Our target was a GSKIP domain-containing protein from Coemansia, possibly just one domain of it. The site was largely helical, mixing polar side chains with exposed leucines, and bordered by loops and strands.

The target sequence: MAGFTNGKDVEHEFALELQEHQYGIRSFTTPKVLRGQQHALQVESQLTLLDDVVVQVELDKRGYTMTSTSAAHLATYLNQPFEALTSLLLAISPEFQQAMHKNLQSKLAALARSQGEPSASDPSN

The starting nanobody: QVQLQESGGGLVQAGGSLRLSCAASGSISSFLFMGWYRQAPGKQRELLASIFGNGNTNYADSVKDRFTISRDNAKNTVYLQINSLKPEDTAVYYCNSLYDVGERTTEDYWGQGTQVTVSS

The predicted pose of the binder on its target:
């Protein structure tokens, strides 16, 4: 990963990405640097997906890697790095795909409101 | 950079069908997602259907019985089959596609739109 200088930068990036994808994740733990002698610039978080599958995800210079899963059918994705959190979630979670579809619809509605769609009280004056 | 071009729109009588195409060209990277949208005059743009890299699809409730999204991976082209058309389907139809472009980055691109006009 270009630009990483310490574990706090990696924790911050992972936290921002998790927050941006939270519409499609049931819950996640606060990203923390992995303990160990040589774990600088490796950060982990445990995600509970919308179907209650639990996965361990690490962020490092290779990207986002699922290192464990409670679902046997996800074994093919273990230890395969993805360059973006979006790419990982789309690969492992059909429920995330559905949630992304709905989230995009919500963003379009919010954009229409911010571009001056009148409130019920404005044009009646 | 990816360029998207919609085609297949036109004038059709109510009850008719059209197949819209969204062809991707340029520096194509890992395909993640394509959505078909429409916008009628004075209305907000709405997401109608989506298809993901693994082939899974989603539909808005308003169209799920009449519209079908599909992808030809070899041609980098996503289709929207629109059947049993009604005058309220009159709109400009747009595609938007999301790609994994490396460096922990995804980027989305829009086409310029294709007009569908349904006469009664």
């Amino acid at each position: 990963m270009a630009g990483f200088t310490n574990g706090k930068d990696v924790e911050h990036e992972f936290a921002l990405e998790l927050q941006e994808h939270q519409y499609g994740i049931r819950s996640f733990t606060t990203p923390k640097v992995l303990r160990g002698q040589q774990h600088a610039l490796q950060v982990e978080s445990q995600l509970t997906l919308l179907d209650d599958v639990v996965v361990q995800v690490e962020l490092d210079k290779r990207g986002y890697t699922m290192t464990s899963t409670s679902a046997a059918h996800l074994a093919t994705y273990l230890n395969q790095p993805f360059e973006a959190l979006t790419s990982l979630l789309l690969a492992i979670s059909p429920e995330f795909q559905q949630a992304m579809h709905k989230n995009l619809q919500s963003k379009l509605a919010a954009l229409a409101r911010s571009q001056g769609e009148p409130s019920a009280s404005d044009p009646s004056n | 950079q990816v360029q998207l071009q919609e085609s297949g729109g036109g004038l059709v009588q109510a009850g008719g069908s059209l197949r819209l195409s969204c062809a991707a060209s340029g520096s194509i990277s890992s395909f993640l997602f394509m959505g078909w949208y429409r916008q009628a005059p004075g209305k907000q743009r709405e997401l109608l259907a989506s298809i993901f890299g693994n082939g899974n699809t989603n539909y808005a409730d308003s169209v799920k019985d009449r519209f079908t999204i599909s992808r030809d991976n070899a041609k980098n082209t996503v289709y929207l089959q629109i059947n049993s058309l009604k005058p309220e389907d009159t709109a400009v139809y747009y595609c938007n596609s999301l790609y994994d472009v490396g460096e922990r980055t995804t980027e989305d691109y829009w086409g310029q739109g294709t007009q569908v006009t349904v006469s009664s």

Numbering runs sequentially along each chain, not by an antibody scheme. Every structure and every shift in binding was a computed prediction, never checked by measurement. Each mutant was built on, and compared with, the best design so far: the template.

## Mutant 1

We began in CDR1 with L32Y, and saw a large predicted loss. The binder's Leu32 had rested against target Ser87; with tyrosine, no reliable complex emerged. Perhaps the ring was too bulky.

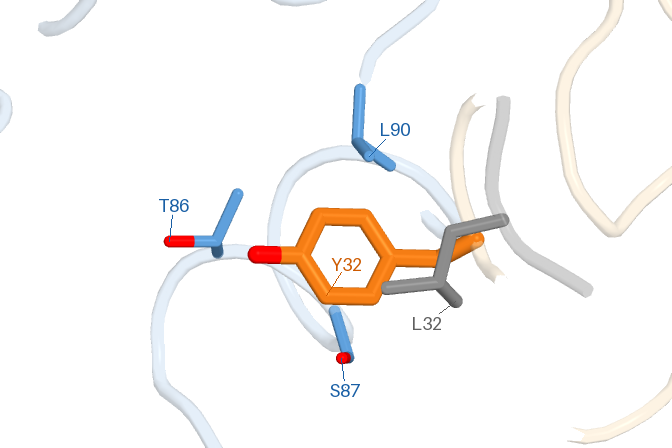
L32Y near target Thr86, Ser87 and Leu90, with the old side chain gray, the new orange and the target blue. Here and below, any dashes link polar atoms that lie close in one sampled model; only those that persist from model to model count as bonds in the text.

## Mutant 2

L32F with E103R was predicted to diminish binding sharply. The binder could no longer be placed with confidence. Another ring had replaced Leu32, but the charge was also reversed at Glu103, whose backbone had hydrogen-bonded to target Glu83, so either could have been responsible.

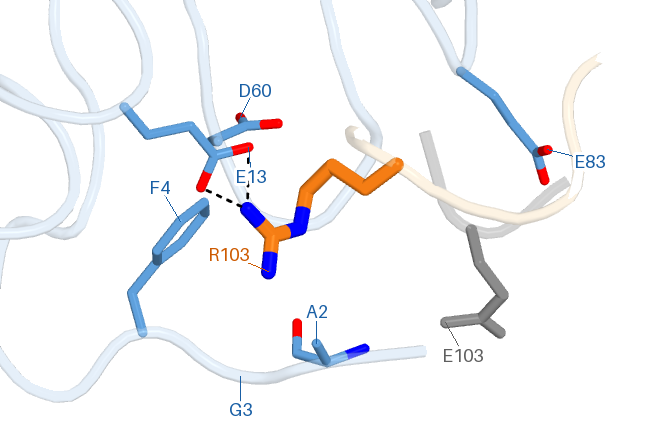
E103R near target Phe4, Glu13, Asp60 and Glu83.

## Mutant 3

S30R and N54D brought a predicted gain. Ser30 had lacked a steady partner, whereas arginine's long chain lay against target Phe82. In CDR2, Asp54 kept asparagine's hydrogen bond to target Gln97. The new contact was a plausible cause, though neither change was tested alone. Both entered the template.

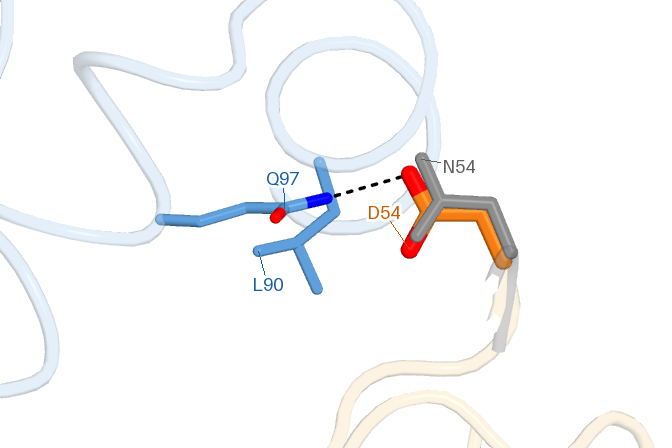
N54D beside target Leu90 and Gln97.

## Mutant 4

Next came D54E, N56G and R104K, for a steep predicted loss. The binder's positions 54 and 56 both gave up hydrogen bonds to target Gln97: the longer glutamate bonded to target Tyr77 instead, and glycine had no side chain to offer. In CDR3, Lys104 preserved the salt bridge to target Glu13 and the backbone bond to Glu83, but lacked arginine's packing on Glu13 and Tyr64.

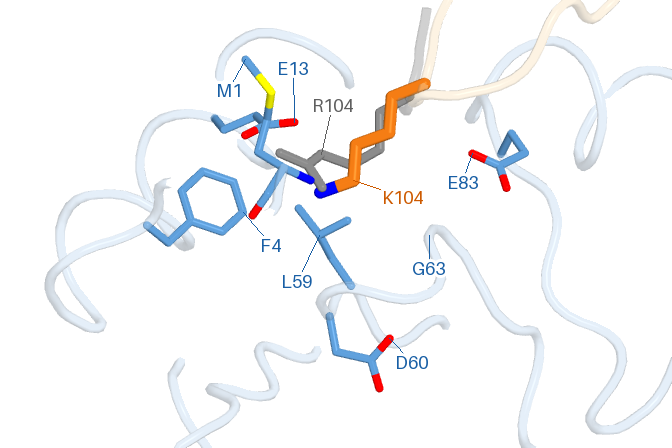
R104K amid target Phe4, Glu13, Asp60 and Glu83.

## Mutant 5

Pairing D100K with T106I was predicted to weaken binding greatly, and left the pose uncertain. The binder's Asp100 had hydrogen-bonded to target Ser87, while Thr106 only grazed Ala84 and Thr86. Lysine cannot accept a hydrogen bond as aspartate does, making it the likelier suspect.

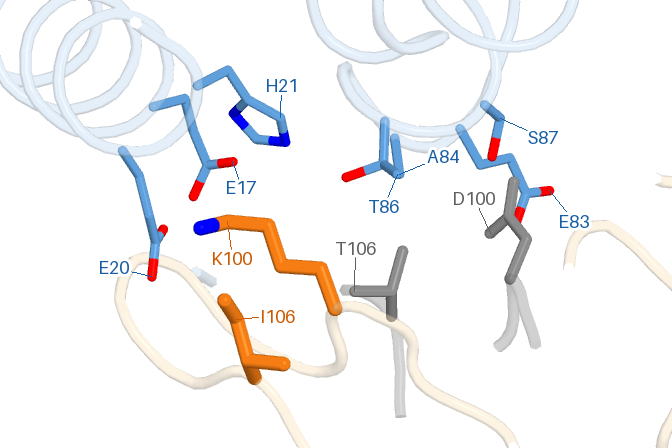
D100K and T106I laid onto the earlier pose, near target Glu83, Ala84, Thr86 and Ser87.

## Mutant 6

R30W alone produced a large predicted loss. Arg30 had leaned on target Phe82, but tryptophan found no lasting contact, and framework Leu47 stopped packing against target Leu104. A flexible chain apparently reached this loop more easily than a rigid ring.

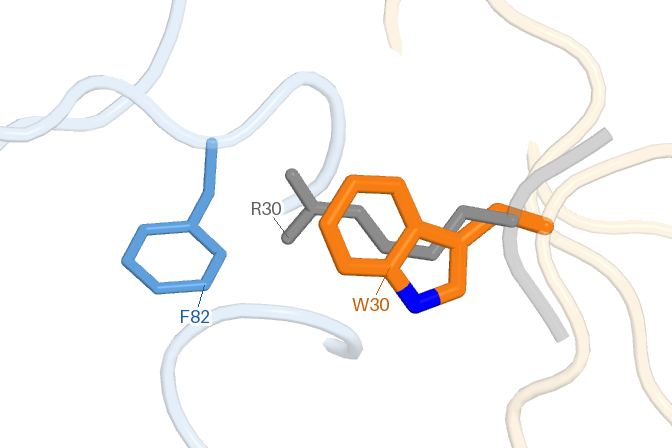
R30W near target Phe82.

## Mutant 7

The CDR2 change N58L was predicted to boost binding. In the template, Asn58 had packed against target His101; leucine engaged both His101 and Gln98. Even polar residues offer carbon surfaces, and leucine probably covered these better. We carried Leu58 forward.

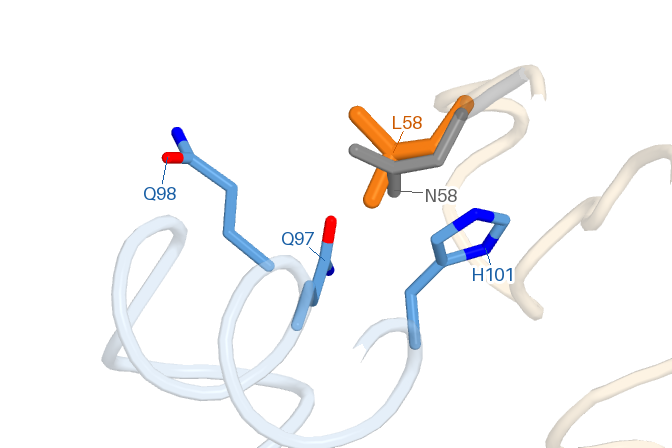
N58L beside target Gln97, Gln98 and His101.

## Mutant 8

Back in CDR1, L32Q gave a predicted loss. Glutamine still sat against target Ser87, as leucine had. Elsewhere, binder Leu47 traded its backbone hydrogen bond to target Gln105 for packing, and binder Arg104 no longer packed on target Glu13. The local contacts did not explain this, though with the aromatic mutants it suggested a preference for leucine's size and nonpolar character.

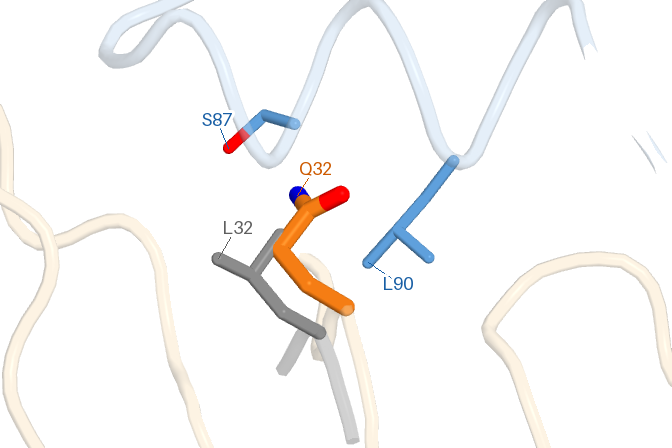
L32Q beside target Ser87 and Leu90.

## Mutant 9

Three CDR3 changes, L98F, T106V and E107R, yielded a predicted gain. Leu98 had only brushed target Thr86 and Met100, whereas phenylalanine settled against Met100, and rings often pair well with methionine. Val106 remained marginal, position 107 still had no steady partner, and framework Leu47 lost its packing on target Leu104. Phe98 was the most visible explanation, but was not isolated. All three joined the template.

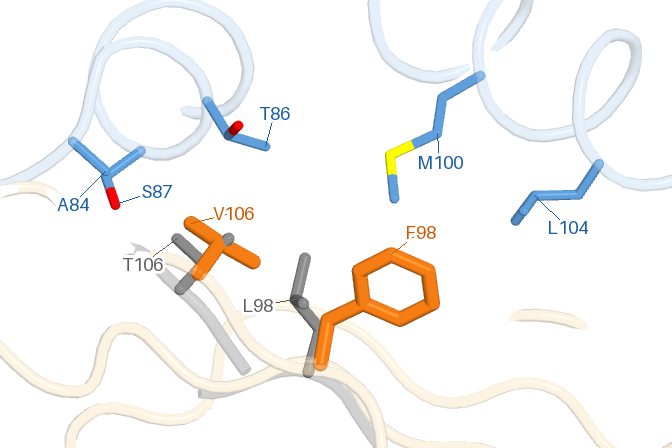
L98F and T106V near target Ala84, Thr86, Met100 and Leu104.

## Mutant 10

Predicted binding fell steeply with R30K, L32V and S50N. No dependable pose remained. The binder's Arg30 had by now only skimmed target Phe82, but Leu32 had packed on Ser87 and Ser50 had hydrogen-bonded to His101. Valine may have been too short, or asparagine too large.

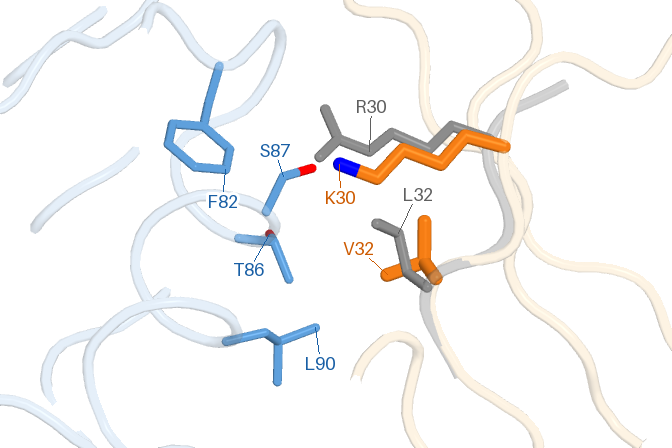
L32V and R30K laid onto the earlier pose, near target Phe82, Ser87 and Leu90.

## Mutant 11

F52R, Y59W and F98Y together meant a large predicted loss. The binder's Phe52 had covered target Leu90 and Gln97, Phe98 had met Met100, and Tyr59 had hardly reached His101. The mutant had no convincing placement, possibly because a charge and a hydroxyl had entered nonpolar contacts.

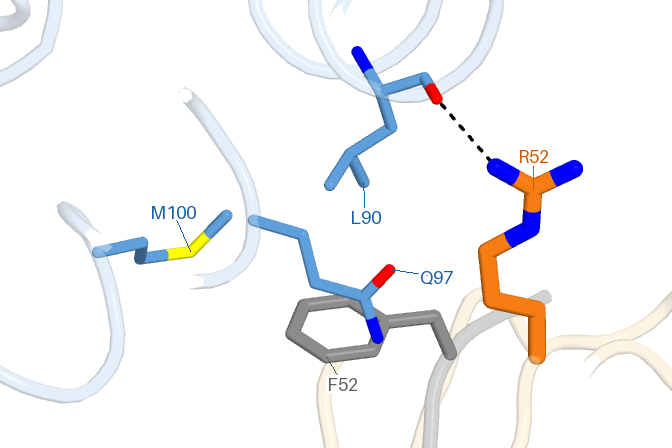
F52R near target Leu90, Gln97 and Met100.

## Mutant 12

The combination L32T, L58Q and D100K was predicted to diminish binding severely. The pose shifted. The binder's Gln58 retained leucine's partners, but Thr32 merely grazed target Ser87 and Leu90, and Lys100 lost aspartate's hydrogen bond to Ser87. Binder Arg104 stopped packing on target Glu13 and Tyr64. Notice that removing Asp100's like-charge clash with target Glu83 did not rescue the design.

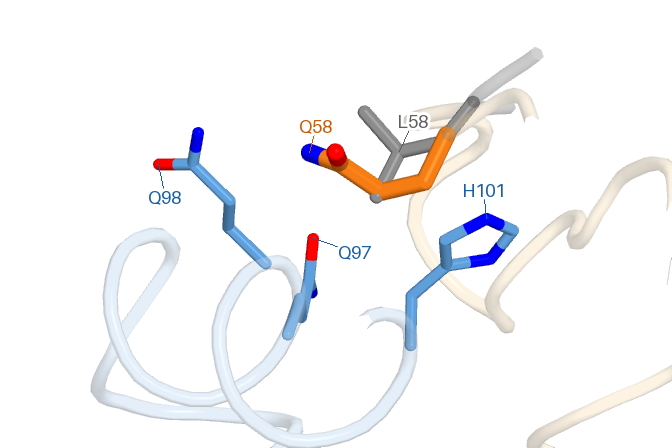
L58Q beside target Gln97, Gln98 and His101.

## Mutant 13

With L58N, F98L and E103G came a heavy predicted loss, and no trustworthy complex. Two changes restored starting residues, removing side chains that had packed on target Gln98, His101 and Met100. Glycine could in principle keep Glu103's backbone bond to target Glu83, but may have loosened CDR3.

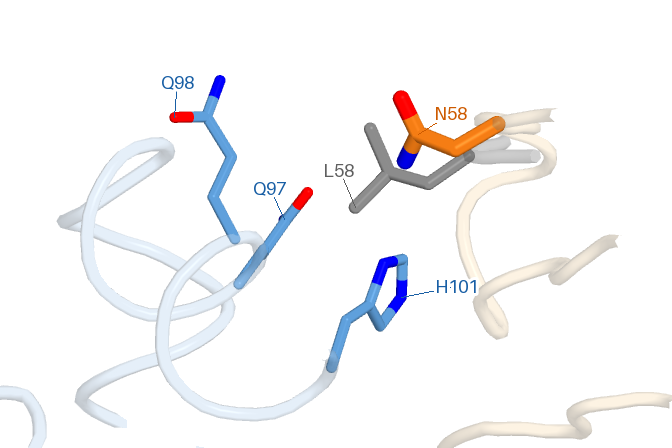
L58N near target Gln97, Gln98 and His101.

## Mutant 14

F52T plus R104I was predicted to cut binding drastically. Again the pose was unresolved. Threonine removed the ring that had covered target Leu90 and Gln97. Isoleucine could not form Arg104's salt bridge to target Glu13, and probably lacked its reach toward Phe4 and Tyr64.

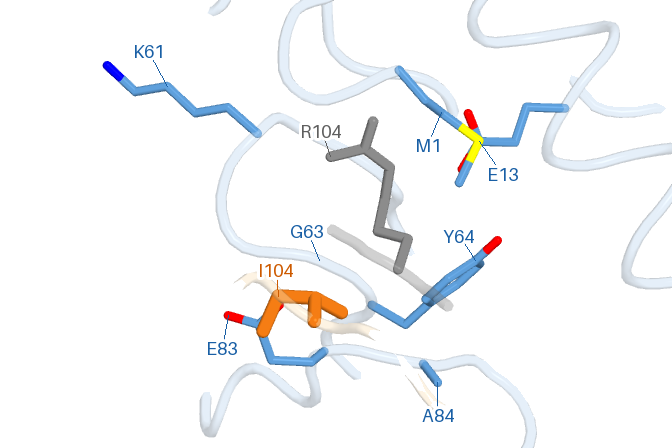
R104I laid onto the earlier pose, near target Glu13, Tyr64 and Glu83.

## Mutant 15

F98M, G102S and D108G resulted in a large predicted loss. The nanobody docked differently. Where Phe98 had met target Met100, methionine lay against target Val54 to Gln56 and Ser68 to Ser70. Ser102 lost glycine's faint touch on target Glu83, and position 108, previously unengaged, made a backbone hydrogen bond to target Gln46. These new contacts apparently did not compensate for the old arrangement.

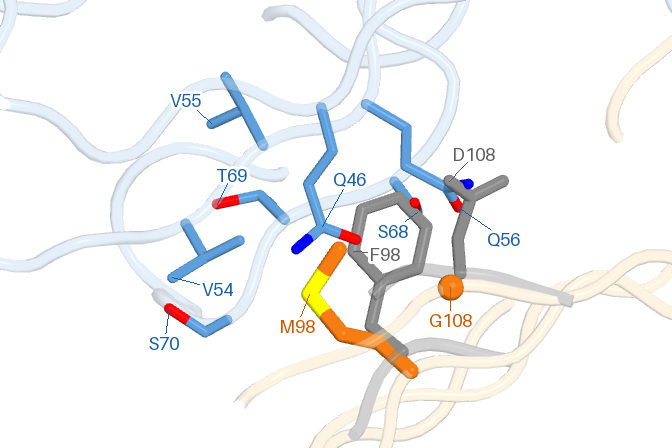
F98M and D108G, with the old binder laid onto the new pose, near target Gln46, Val54 to Gln56 and Ser68 to Ser70.

## What the predictions favored

The best design was mutant 9, carrying S30R, N54D, N58L, L98F, T106V and E107R. It showed a large predicted gain over the start, with a confidently modelled interface.

Its sequence: QVQLQESGGGLVQAGGSLRLSCAASGSISRFLFMGWYRQAPGKQRELLASIFGDGNTLYADSVKDRFTISRDNAKNTVYLQINSLKPEDTAVYYCNSFYDVGERTVRDYWGQGTQVTVSS

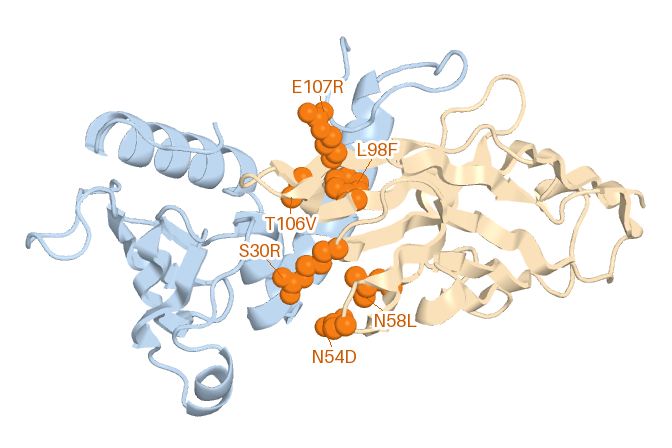
The final complex, target pale blue and binder pale orange, with side chains that differ from the start as orange spheres.

So what did this target want? The predictions favored nonpolar cover for its helices: binder Leu32 on target Ser87, Phe52 on Leu90 and Gln97, Leu58 on Gln98 and His101, and Phe98 on Met100. The binder's Phe33, Tyr37 and Leu47 also packed there, but were never varied.

Around that core, they favored short hydrogen-bonding side chains: binder Ser50 to target His101, Asp54 and Asn56 to Gln97, and Asp100 to Ser87. At the edges, binder Arg104 supplied packing and a salt bridge to target Glu13, while Arg30 outperformed tryptophan.

Single changes argued against tyrosine or glutamine at binder position 32. More tentatively, since the changes came in groups, the predictions disfavored lysine at 100 and replacing Phe52, Phe98 or Arg104.